Computed Effects of Side-Chain Swaps in a Nanobody Against a CGCGG Family Peptide Precursor

The target was a CGCGG family rSAM-modified RiPP protein, and the sequence used may be only one domain of it. RiPPs are peptides made on the ribosome and then chemically modified, here by a radical SAM enzyme.

Target sequence: MSDTDTHDQTAEPITDEIHDNSWSANLEKPQYADDAELAVRDALVAIDHTTAGNHVNLVTHGDLGHPEEFLYDAIEREYGLDPEYVEQCGCGGHVTRVQVA

The binder was a nanobody, a single antibody domain that contacts its target mainly through three loops, CDR1, CDR2 and CDR3. Its residues are numbered sequentially along the chain, not by an antibody scheme.

Starting design: QVQLQESGGGLVQPGGSLRLSCAASGSTSSISTMGWYRQVPGKERELVATILNAGYTSFADSARGRFTISRGNAKNTVYLQMNNLKPEDTAVYYCWSRLRFHPEVHTWGQGTQVTVSS

Every structure described here, and every gain, loss or lack of change, was calculated rather than measured. Whether any of these designs binds in reality is unknown.

In the model, the starting design sat across a target helix running from E37 to H49, and also reached a second helix at E78 and Y79, the end of the chain at V100 and A101, and the loop from T6 to P13. In CDR1, the binder's S32 and T33 hydrogen-bonded to target D48. In CDR2, L52 lay against L44 and V45, N53 hydrogen-bonded to E78, Y56 covered H7, E37, V40, R41 and L44, and S58 hydrogen-bonded to R41. In CDR3, R98 formed a salt bridge with D48, R100 hydrogen-bonded to the backbone of E78, F101 nestled among Y79, L81, V100 and A101, and P103 rested on I18, H49, T50 and T51. One feature looked unfavorable: the binder's framework residue D61 lay close to E12, which has the same charge.

1. The first step was the swap S to M at position 58, near the end of CDR2. By the model, the new design was more likely to bind, and M58 was carried forward. S58 had hydrogen-bonded to target R41. M58 gave up that bond and lay against P13, R41 and V45, while the neighboring T57 lost its backbone hydrogen bond to R41. The likely reason is that a longer, apolar side chain suited the surface offered by P13 and V45 better than a small polar one.

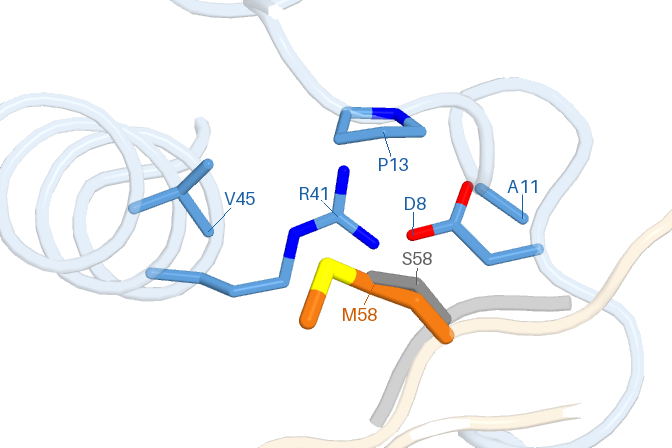
Close-up of S to M at position 58, with the old side chain in gray, the new one in orange and target residues D8, A11, P13, R41 and V45 in blue. Each close-up shows one of several predicted models, with close polar atoms joined by dashes; the text goes by what most predictions agree on, which may be fewer bonds.

2. Next came the swap L to F at position 52, at the start of the CDR2 contact. Predicted binding was reduced, so L52 stayed. In the working design L52 made only light contact with R41, L44, V45 and D48. F52 pressed more fully on L44, V45, D48 and E78, and the backbones of N53 and A54 both gained hydrogen bonds to E78. Framework residue R64 also came to rest on T10, and D61 was no longer close to E12. These contacts look like improvements, so they do not explain the poorer prediction.

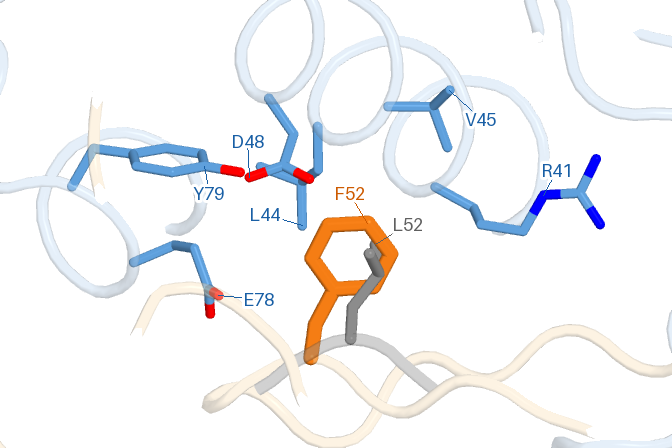
Close-up of L to F at position 52, with target residues R41, L44, V45, D48, E78 and Y79.

3. This step returned to position 58 with the swap M to Q. It was predicted to impair binding, and M58 was kept. Q58 still lay against P13 but lost the contacts M58 had made with R41 and V45. Some compensation appeared nearby, including a hydrogen bond from the T57 side chain to the backbone of H7 and a backbone hydrogen bond from A54 to E78. Glutamine is about as long as methionine but polar, which probably made it a poorer partner for this partly apolar patch.

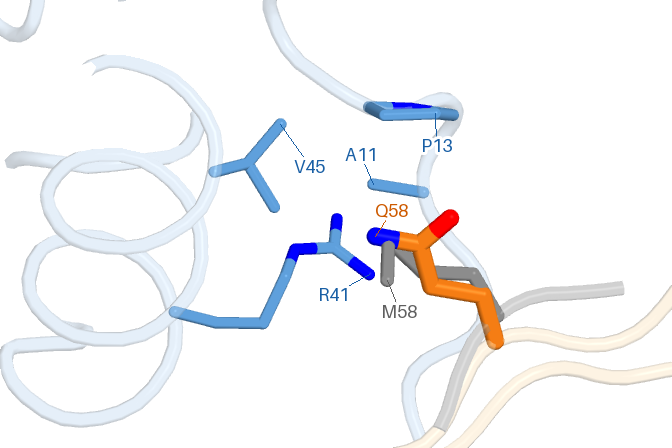
Close-up of M to Q at position 58, with target residues A11, P13, R41 and V45.

4. The swap P to T at position 103, in CDR3, was tried next. The variant was far less likely to bind, by the model, and P103 was retained. P103 had rested on I18, H49, T50 and T51, where the target's long helix gives way to a loop. With T103 the model no longer settled on a reliable placement, so no new contacts can be described. Threonine is more polar than proline, which may have made it less suited to lying against I18 and its neighbors.

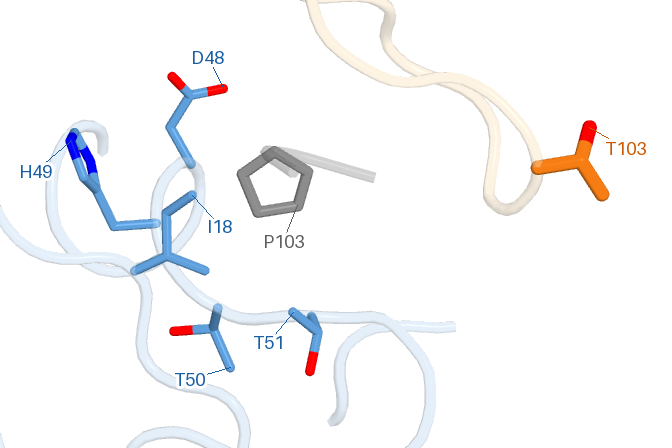
Close-up of P to T at position 103, with the variant laid onto the earlier design's pose and target residues I18, D48, H49, T50 and T51.

5. Three swaps were made together: Y to F at position 56, T to G at position 57 and R to E at position 98. Predicted binding was greatly reduced, and none was kept. Y56 had hydrogen-bonded to E37 and covered V40, R41 and L44, T57 had lightly touched R41, and R98 had paired with D48. No trustworthy arrangement was predicted for the triple variant. E98 would have put a negative charge where a positive one had faced the acidic D48, a probable source of repulsion, but the three effects cannot be separated.

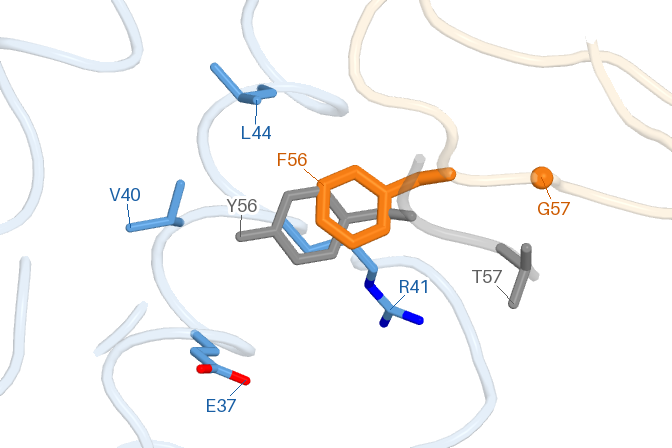
Close-up of Y to F at position 56 and T to G at position 57, with target residues E37, V40, R41 and L44.

6. Another triple step combined M to E at position 58 with E to D at position 104 and H to E at position 106, the last two in CDR3. The model made this design much less likely to bind, and all three swaps were dropped. E58 exchanged the contacts with P13, R41 and V45 for a salt bridge with R41. D104 kept a light touch on I18 but lost the one on T51, and E106 lost H106's slight contact with I18. The new salt bridge evidently did not rescue the design, and the contacts do not show which swap did the harm.

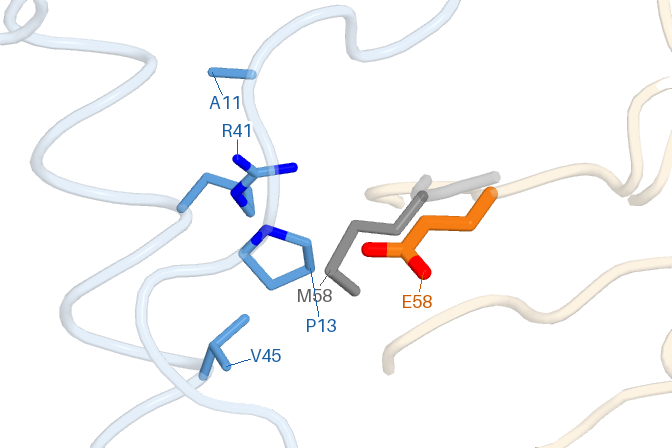
Close-up of M to E at position 58, with target residues A11, P13, R41 and V45.

7. The next step again paired M to E at position 58 with E to D at position 104, this time adding P to Y at position 103. It was predicted to impair binding severely, and the working design stood. M58 had rested on P13, R41 and V45, P103 on I18, H49, T50 and T51, and E104 had only grazed I18 and T51. None of the three replacements received a dependable position. Tyrosine is much larger than proline and may not have fitted, but the combination hides its separate effect.

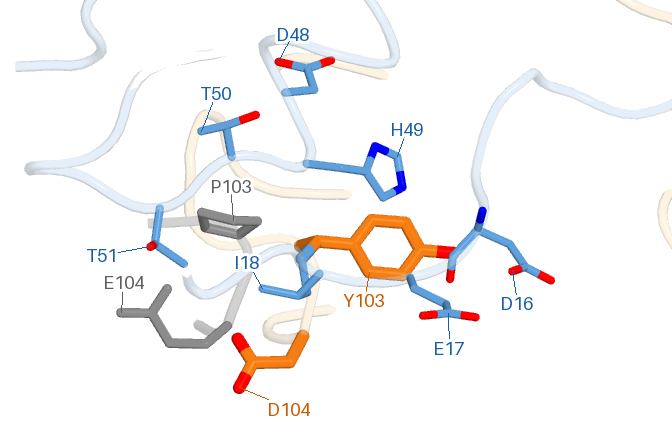
Close-up of P to Y at position 103 and E to D at position 104, with target residues D16, E17, I18, D48, H49, T50 and T51.

8. A single swap followed, R to K at position 100 in CDR3. Predicted binding was improved, and K100 joined M58 in the working design. R100 had been lying against Y79 without a hydrogen bond. K100 kept that contact and added a hydrogen bond from its side chain to the backbone of E78. Lysine preserves the positive charge beside the acidic E78, and the extra bond may account for the gain.

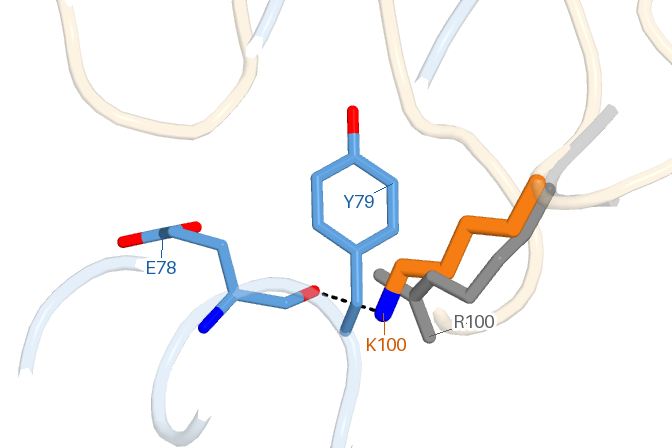
Close-up of R to K at position 100, with target residues E78 and Y79.

9. N to Y at position 53, in CDR2, was the next swap. By the model the result was less likely to bind, and N53 remained. N53's side chain had hydrogen-bonded to E78. Y53 lay against E78 instead and bonded to it through its backbone. L52 gained contact with L44, and T57 gained a hydrogen bond to the backbone of Q9, but K100 lost both its hydrogen bond to E78 and its contact with Y79. The bulkier tyrosine may have crowded its neighbors around E78.

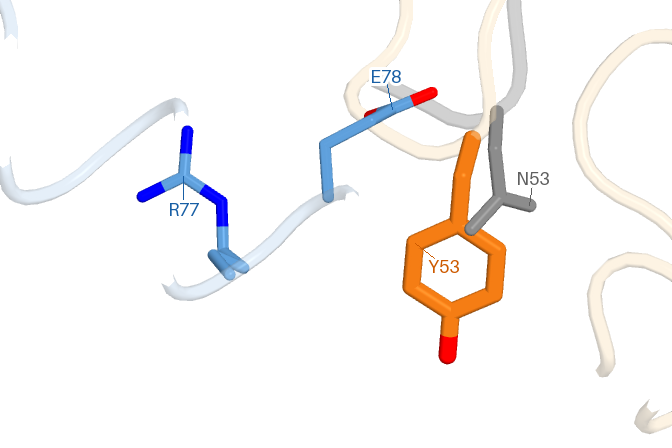
Close-up of N to Y at position 53, with target residues R77 and E78.

10. At position 101, in CDR3, F was swapped to M. The predicted loss of binding was large, and F101 was kept. The backbone hydrogen bond between this residue and A52 survived, as did contact with L81 and V100. Contact with Y79 and A101 was lost, and so was the distant hydrogen bond from Y56 to E37. Methionine is apolar but has no aromatic ring, which probably made it a poorer filling for this pocket.

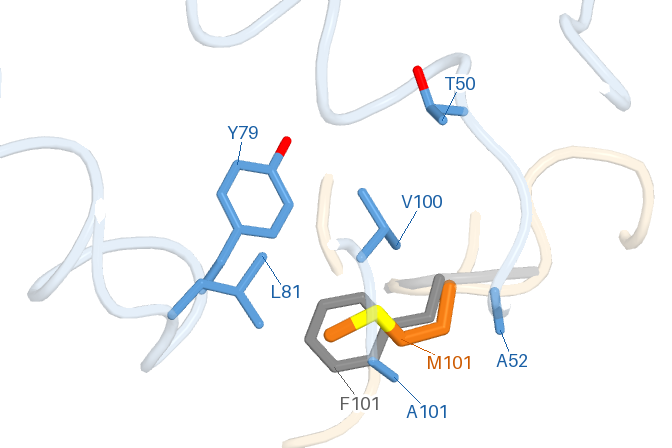
Close-up of F to M at position 101, with target residues T50, A52, Y79, L81, V100 and A101.

11. Three swaps came together: T to R at position 33 in CDR1, and L to F at position 52 and M to V at position 58 in CDR2. The combination was predicted to improve binding, and all three were carried forward. T33 had hydrogen-bonded to D48. R33 formed a salt bridge with D48 and a hydrogen bond to H49. F52 covered L44, V45, D48 and E78, while V58 kept contact with P13 and R41 but not V45. N53 and A54 gained backbone hydrogen bonds to E78, although K100 lost its contacts with E78 and Y79. The opposite charges of R33 and D48 plausibly helped. F52 had scored worse alone in an earlier background, so its benefit here, if any, may depend on its companions.

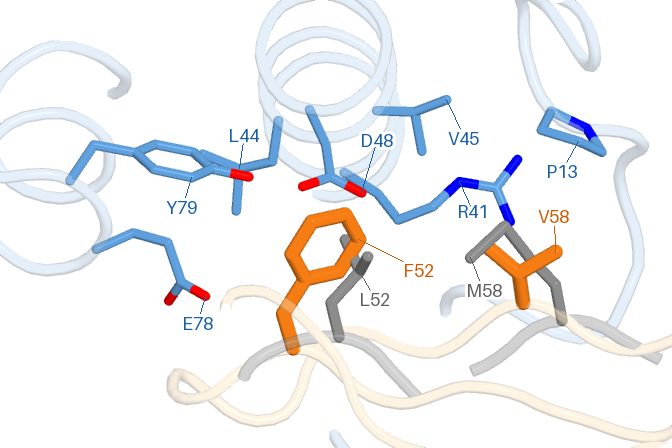
Close-up of L to F at position 52 and M to V at position 58, with target residues P13, R41, L44, V45, D48, E78 and Y79.

12. The step after that was R to L at position 98, at the start of the CDR3 contact. Predicted binding was reduced, and R98 stayed. R98 had formed a salt bridge with D48 and a hydrogen bond to H49. L98 merely lay against D48, and R33 lost some of its own contact with that residue. An apolar side chain can neither pair with nor hydrogen-bond to an acid, which probably explains the decline.

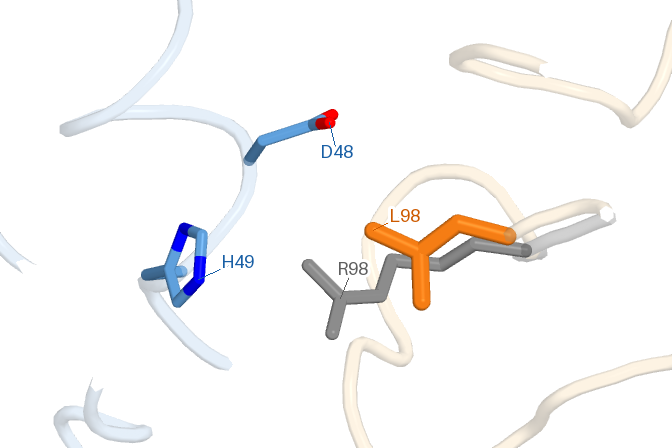
Close-up of R to L at position 98, with target residues D48 and H49.

13. Position 101 was revisited with the swap F to V. The model judged the variant far less likely to bind, and F101 was retained. In the working design F101 shared a backbone hydrogen bond with A52 and filled the space among Y79, L81, V100 and A101. No credible placement emerged for V101. Valine is apolar but much smaller than phenylalanine and has no ring, so it probably could not fill the same space.

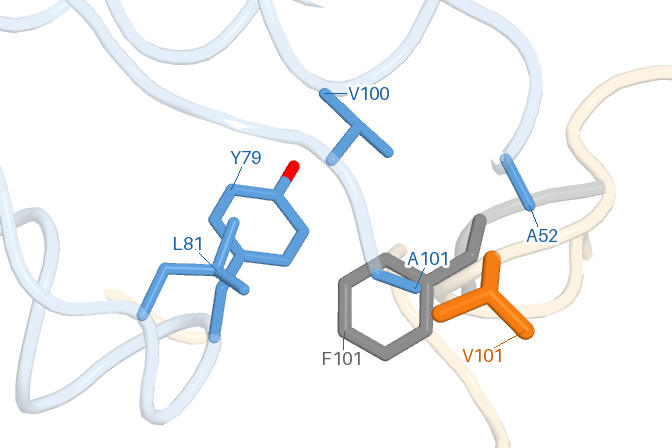
Close-up of F to V at position 101, with the variant laid onto the earlier design's pose and target residues A52, Y79, L81, V100 and A101.

14. A three-part step joined F to Q at position 52, F to Y at position 101 and P to S at position 103. It was predicted to impair binding strongly, and none of the swaps was adopted. The nanobody took a different pose on the target. Q52 touched D48 and Y79 rather than the L44 and V45 surface, Y101 moved to P13 and made a backbone hydrogen bond to R41, and S103 only grazed Q9 and R41. All three swaps added polarity to contacts that had been largely apolar, which may have loosened the original pose, but their shares cannot be told apart.

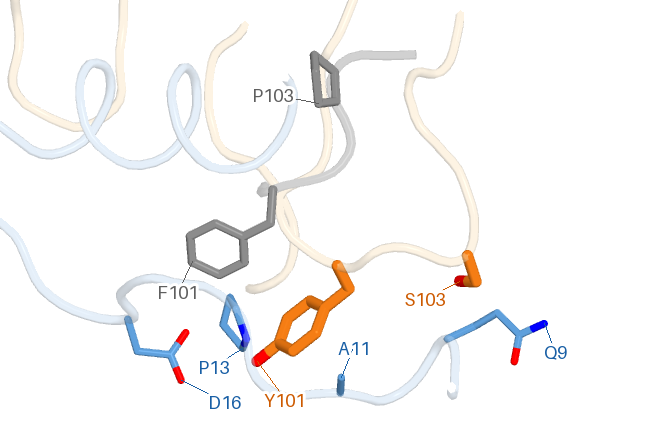
Close-up of F to Y at position 101 and P to S at position 103, with the old binder laid onto the new pose and target residues Q9, A11, P13 and D16.

15. Here F to L at position 52, K to R at position 100 and F to L at position 101 were tested as a set. Predicted binding fell sharply, and the working design was unchanged. F52 had covered L44, V45, D48 and E78, K100 had only brushed E78, and F101 had filled its pocket beside Y79, L81, V100 and A101. The model offered no reliable pose for the variant. The loss of two aromatic rings is a plausible cause, though the set does not show which swap mattered most.

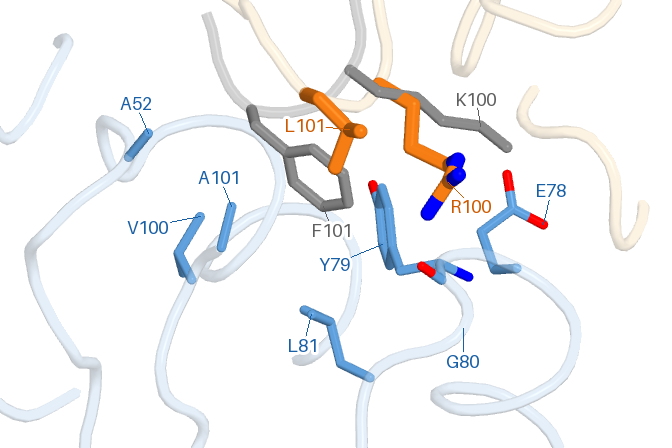
Close-up of F to L at position 101 and K to R at position 100, with the variant laid onto the earlier design's pose and target residues A52, E78, Y79, G80, L81, V100 and A101.

16. In CDR2, Y was swapped to L at position 56. The variant was much less likely to bind, by the model, and Y56 was kept. Y56 had spread over H7, E37, V40, R41 and L44. L56 reached only V40 and R41. Nearby, N53 lost its contact with E78 and T57 its backbone hydrogen bond to R41. Leucine is apolar but smaller than tyrosine and not aromatic, so it probably covered too little of this mixed surface.

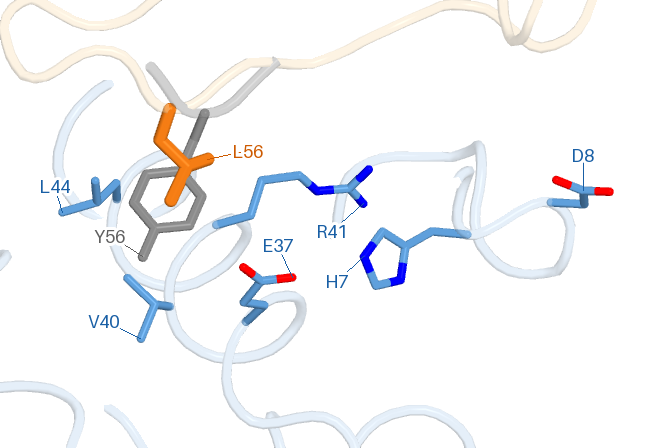
Close-up of Y to L at position 56, with target residues H7, D8, E37, V40, R41 and L44.

17. The swap S to D at position 32, in CDR1, came next. It was predicted to impair binding by a wide margin, and S32 remained. S32 had hydrogen-bonded to D48. For D32, no convincing position was found. Placing a second acid beside D48 would be expected to cause repulsion, which fits the large drop.

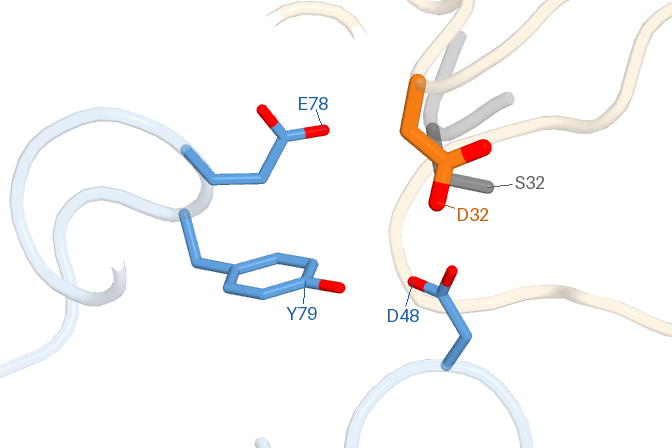
Close-up of S to D at position 32, with target residues D48, E78 and Y79.

18. Position 98 was tested again, this time with R to N. Predicted binding was improved, and N98 entered the working design. The salt bridge to D48 and the hydrogen bond to H49 were replaced by a single hydrogen bond to D48. Around it, S32 gained a hydrogen bond to Y79, K100 regained contact with Y79, and P103 shifted from T50 toward D48. With R33 already supplying a positive charge to D48, a small neutral residue that could still hydrogen-bond was perhaps enough here.

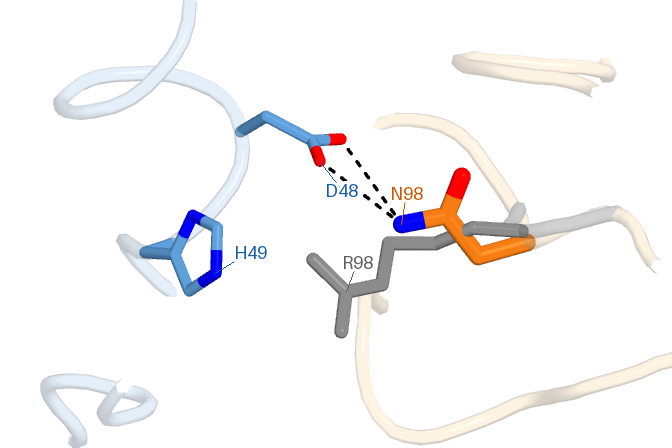
Close-up of R to N at position 98, with target residues D48 and H49.

19. The last step was T to S at position 57, in CDR2. Predicted binding was essentially unchanged, and T57 was left in place. T57 had bonded to H7 through both its backbone and its side chain, to the backbone of Q9 through its side chain, and to R41 through its backbone. S57 kept only the bond to R41. Those lost bonds would suggest a decline, so the contacts do not explain the neutral result.

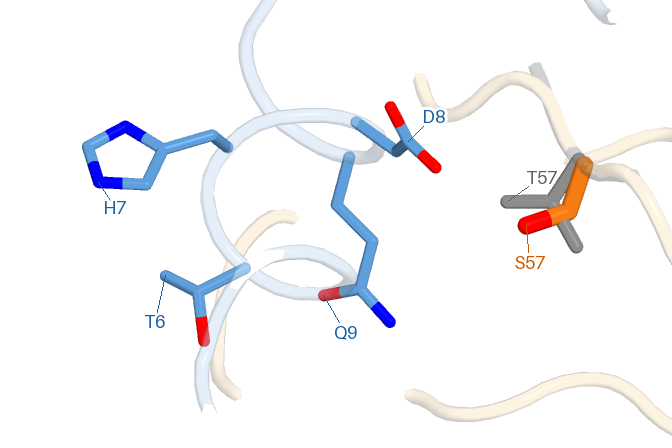
Close-up of T to S at position 57, with target residues T6, H7, D8 and Q9.

The best design overall was therefore the one reached at step 18. It differed from the start by R33, F52, V58, N98 and K100, and was predicted to bind far better.

Final design: QVQLQESGGGLVQPGGSLRLSCAASGSTSSISRMGWYRQVPGKERELVATIFNAGYTVFADSARGRFTISRGNAKNTVYLQMNNLKPEDTAVYYCWSNLKFHPEVHTWGQGTQVTVSS

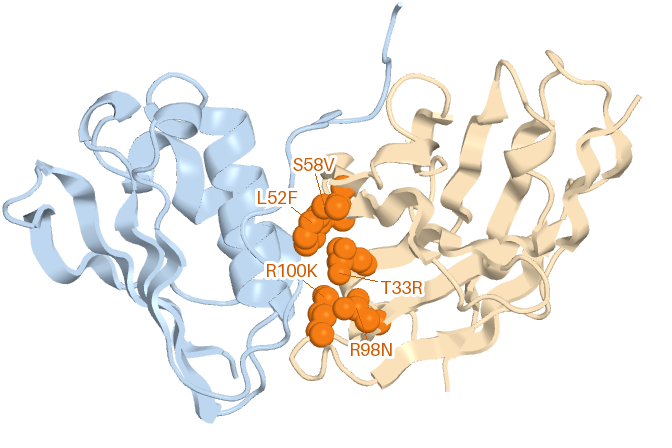
The whole final complex, with the target in pale blue, the binder in pale orange and the side chains that differ from the start shown as orange spheres.

Taken together, the predictions favor a binder that sets aromatic and apolar side chains against the target's long helix and chain end, and meets its acidic residues with positive or neutral polar groups. The firmest requirement was F101, in the pocket formed by Y79, L81, V100 and A101. Methionine and valine each failed there alone, and tyrosine and leucine appeared only in combinations that failed. Y56 was similarly hard to replace over H7, V40, R41 and L44: leucine alone was much worse, while phenylalanine was never tested by itself. P103 was favored beside I18 and H49, with threonine clearly worse and serine and tyrosine seen only in failed sets.

Around D48, the predictions favor R33 for its opposite charge, together with S32 and N98 as small hydrogen-bonding partners. R33 was tested only alongside F52 and V58, so its own contribution is unproven. Acids are best avoided here: D32 was much worse alone, and E98 belonged to a failed set. Leucine at position 98 was also unfavorable. Near E78, lysine was preferred to arginine at position 100 in the one direct comparison, and asparagine to tyrosine at position 53.

At position 58, beside P13 and R41, the better designs carried apolar methionine or valine. Serine and glutamine were predicted to be weaker, and glutamate appeared only in failed combinations, even when it paired with R41. F52 is a conditional choice, worse alone but part of a successful set with R33 and V58. Position 57 tolerated either threonine or serine. The broader lesson is that an added contact, even a salt bridge, did not guarantee a better prediction, and a swap's value could depend on the residues around it.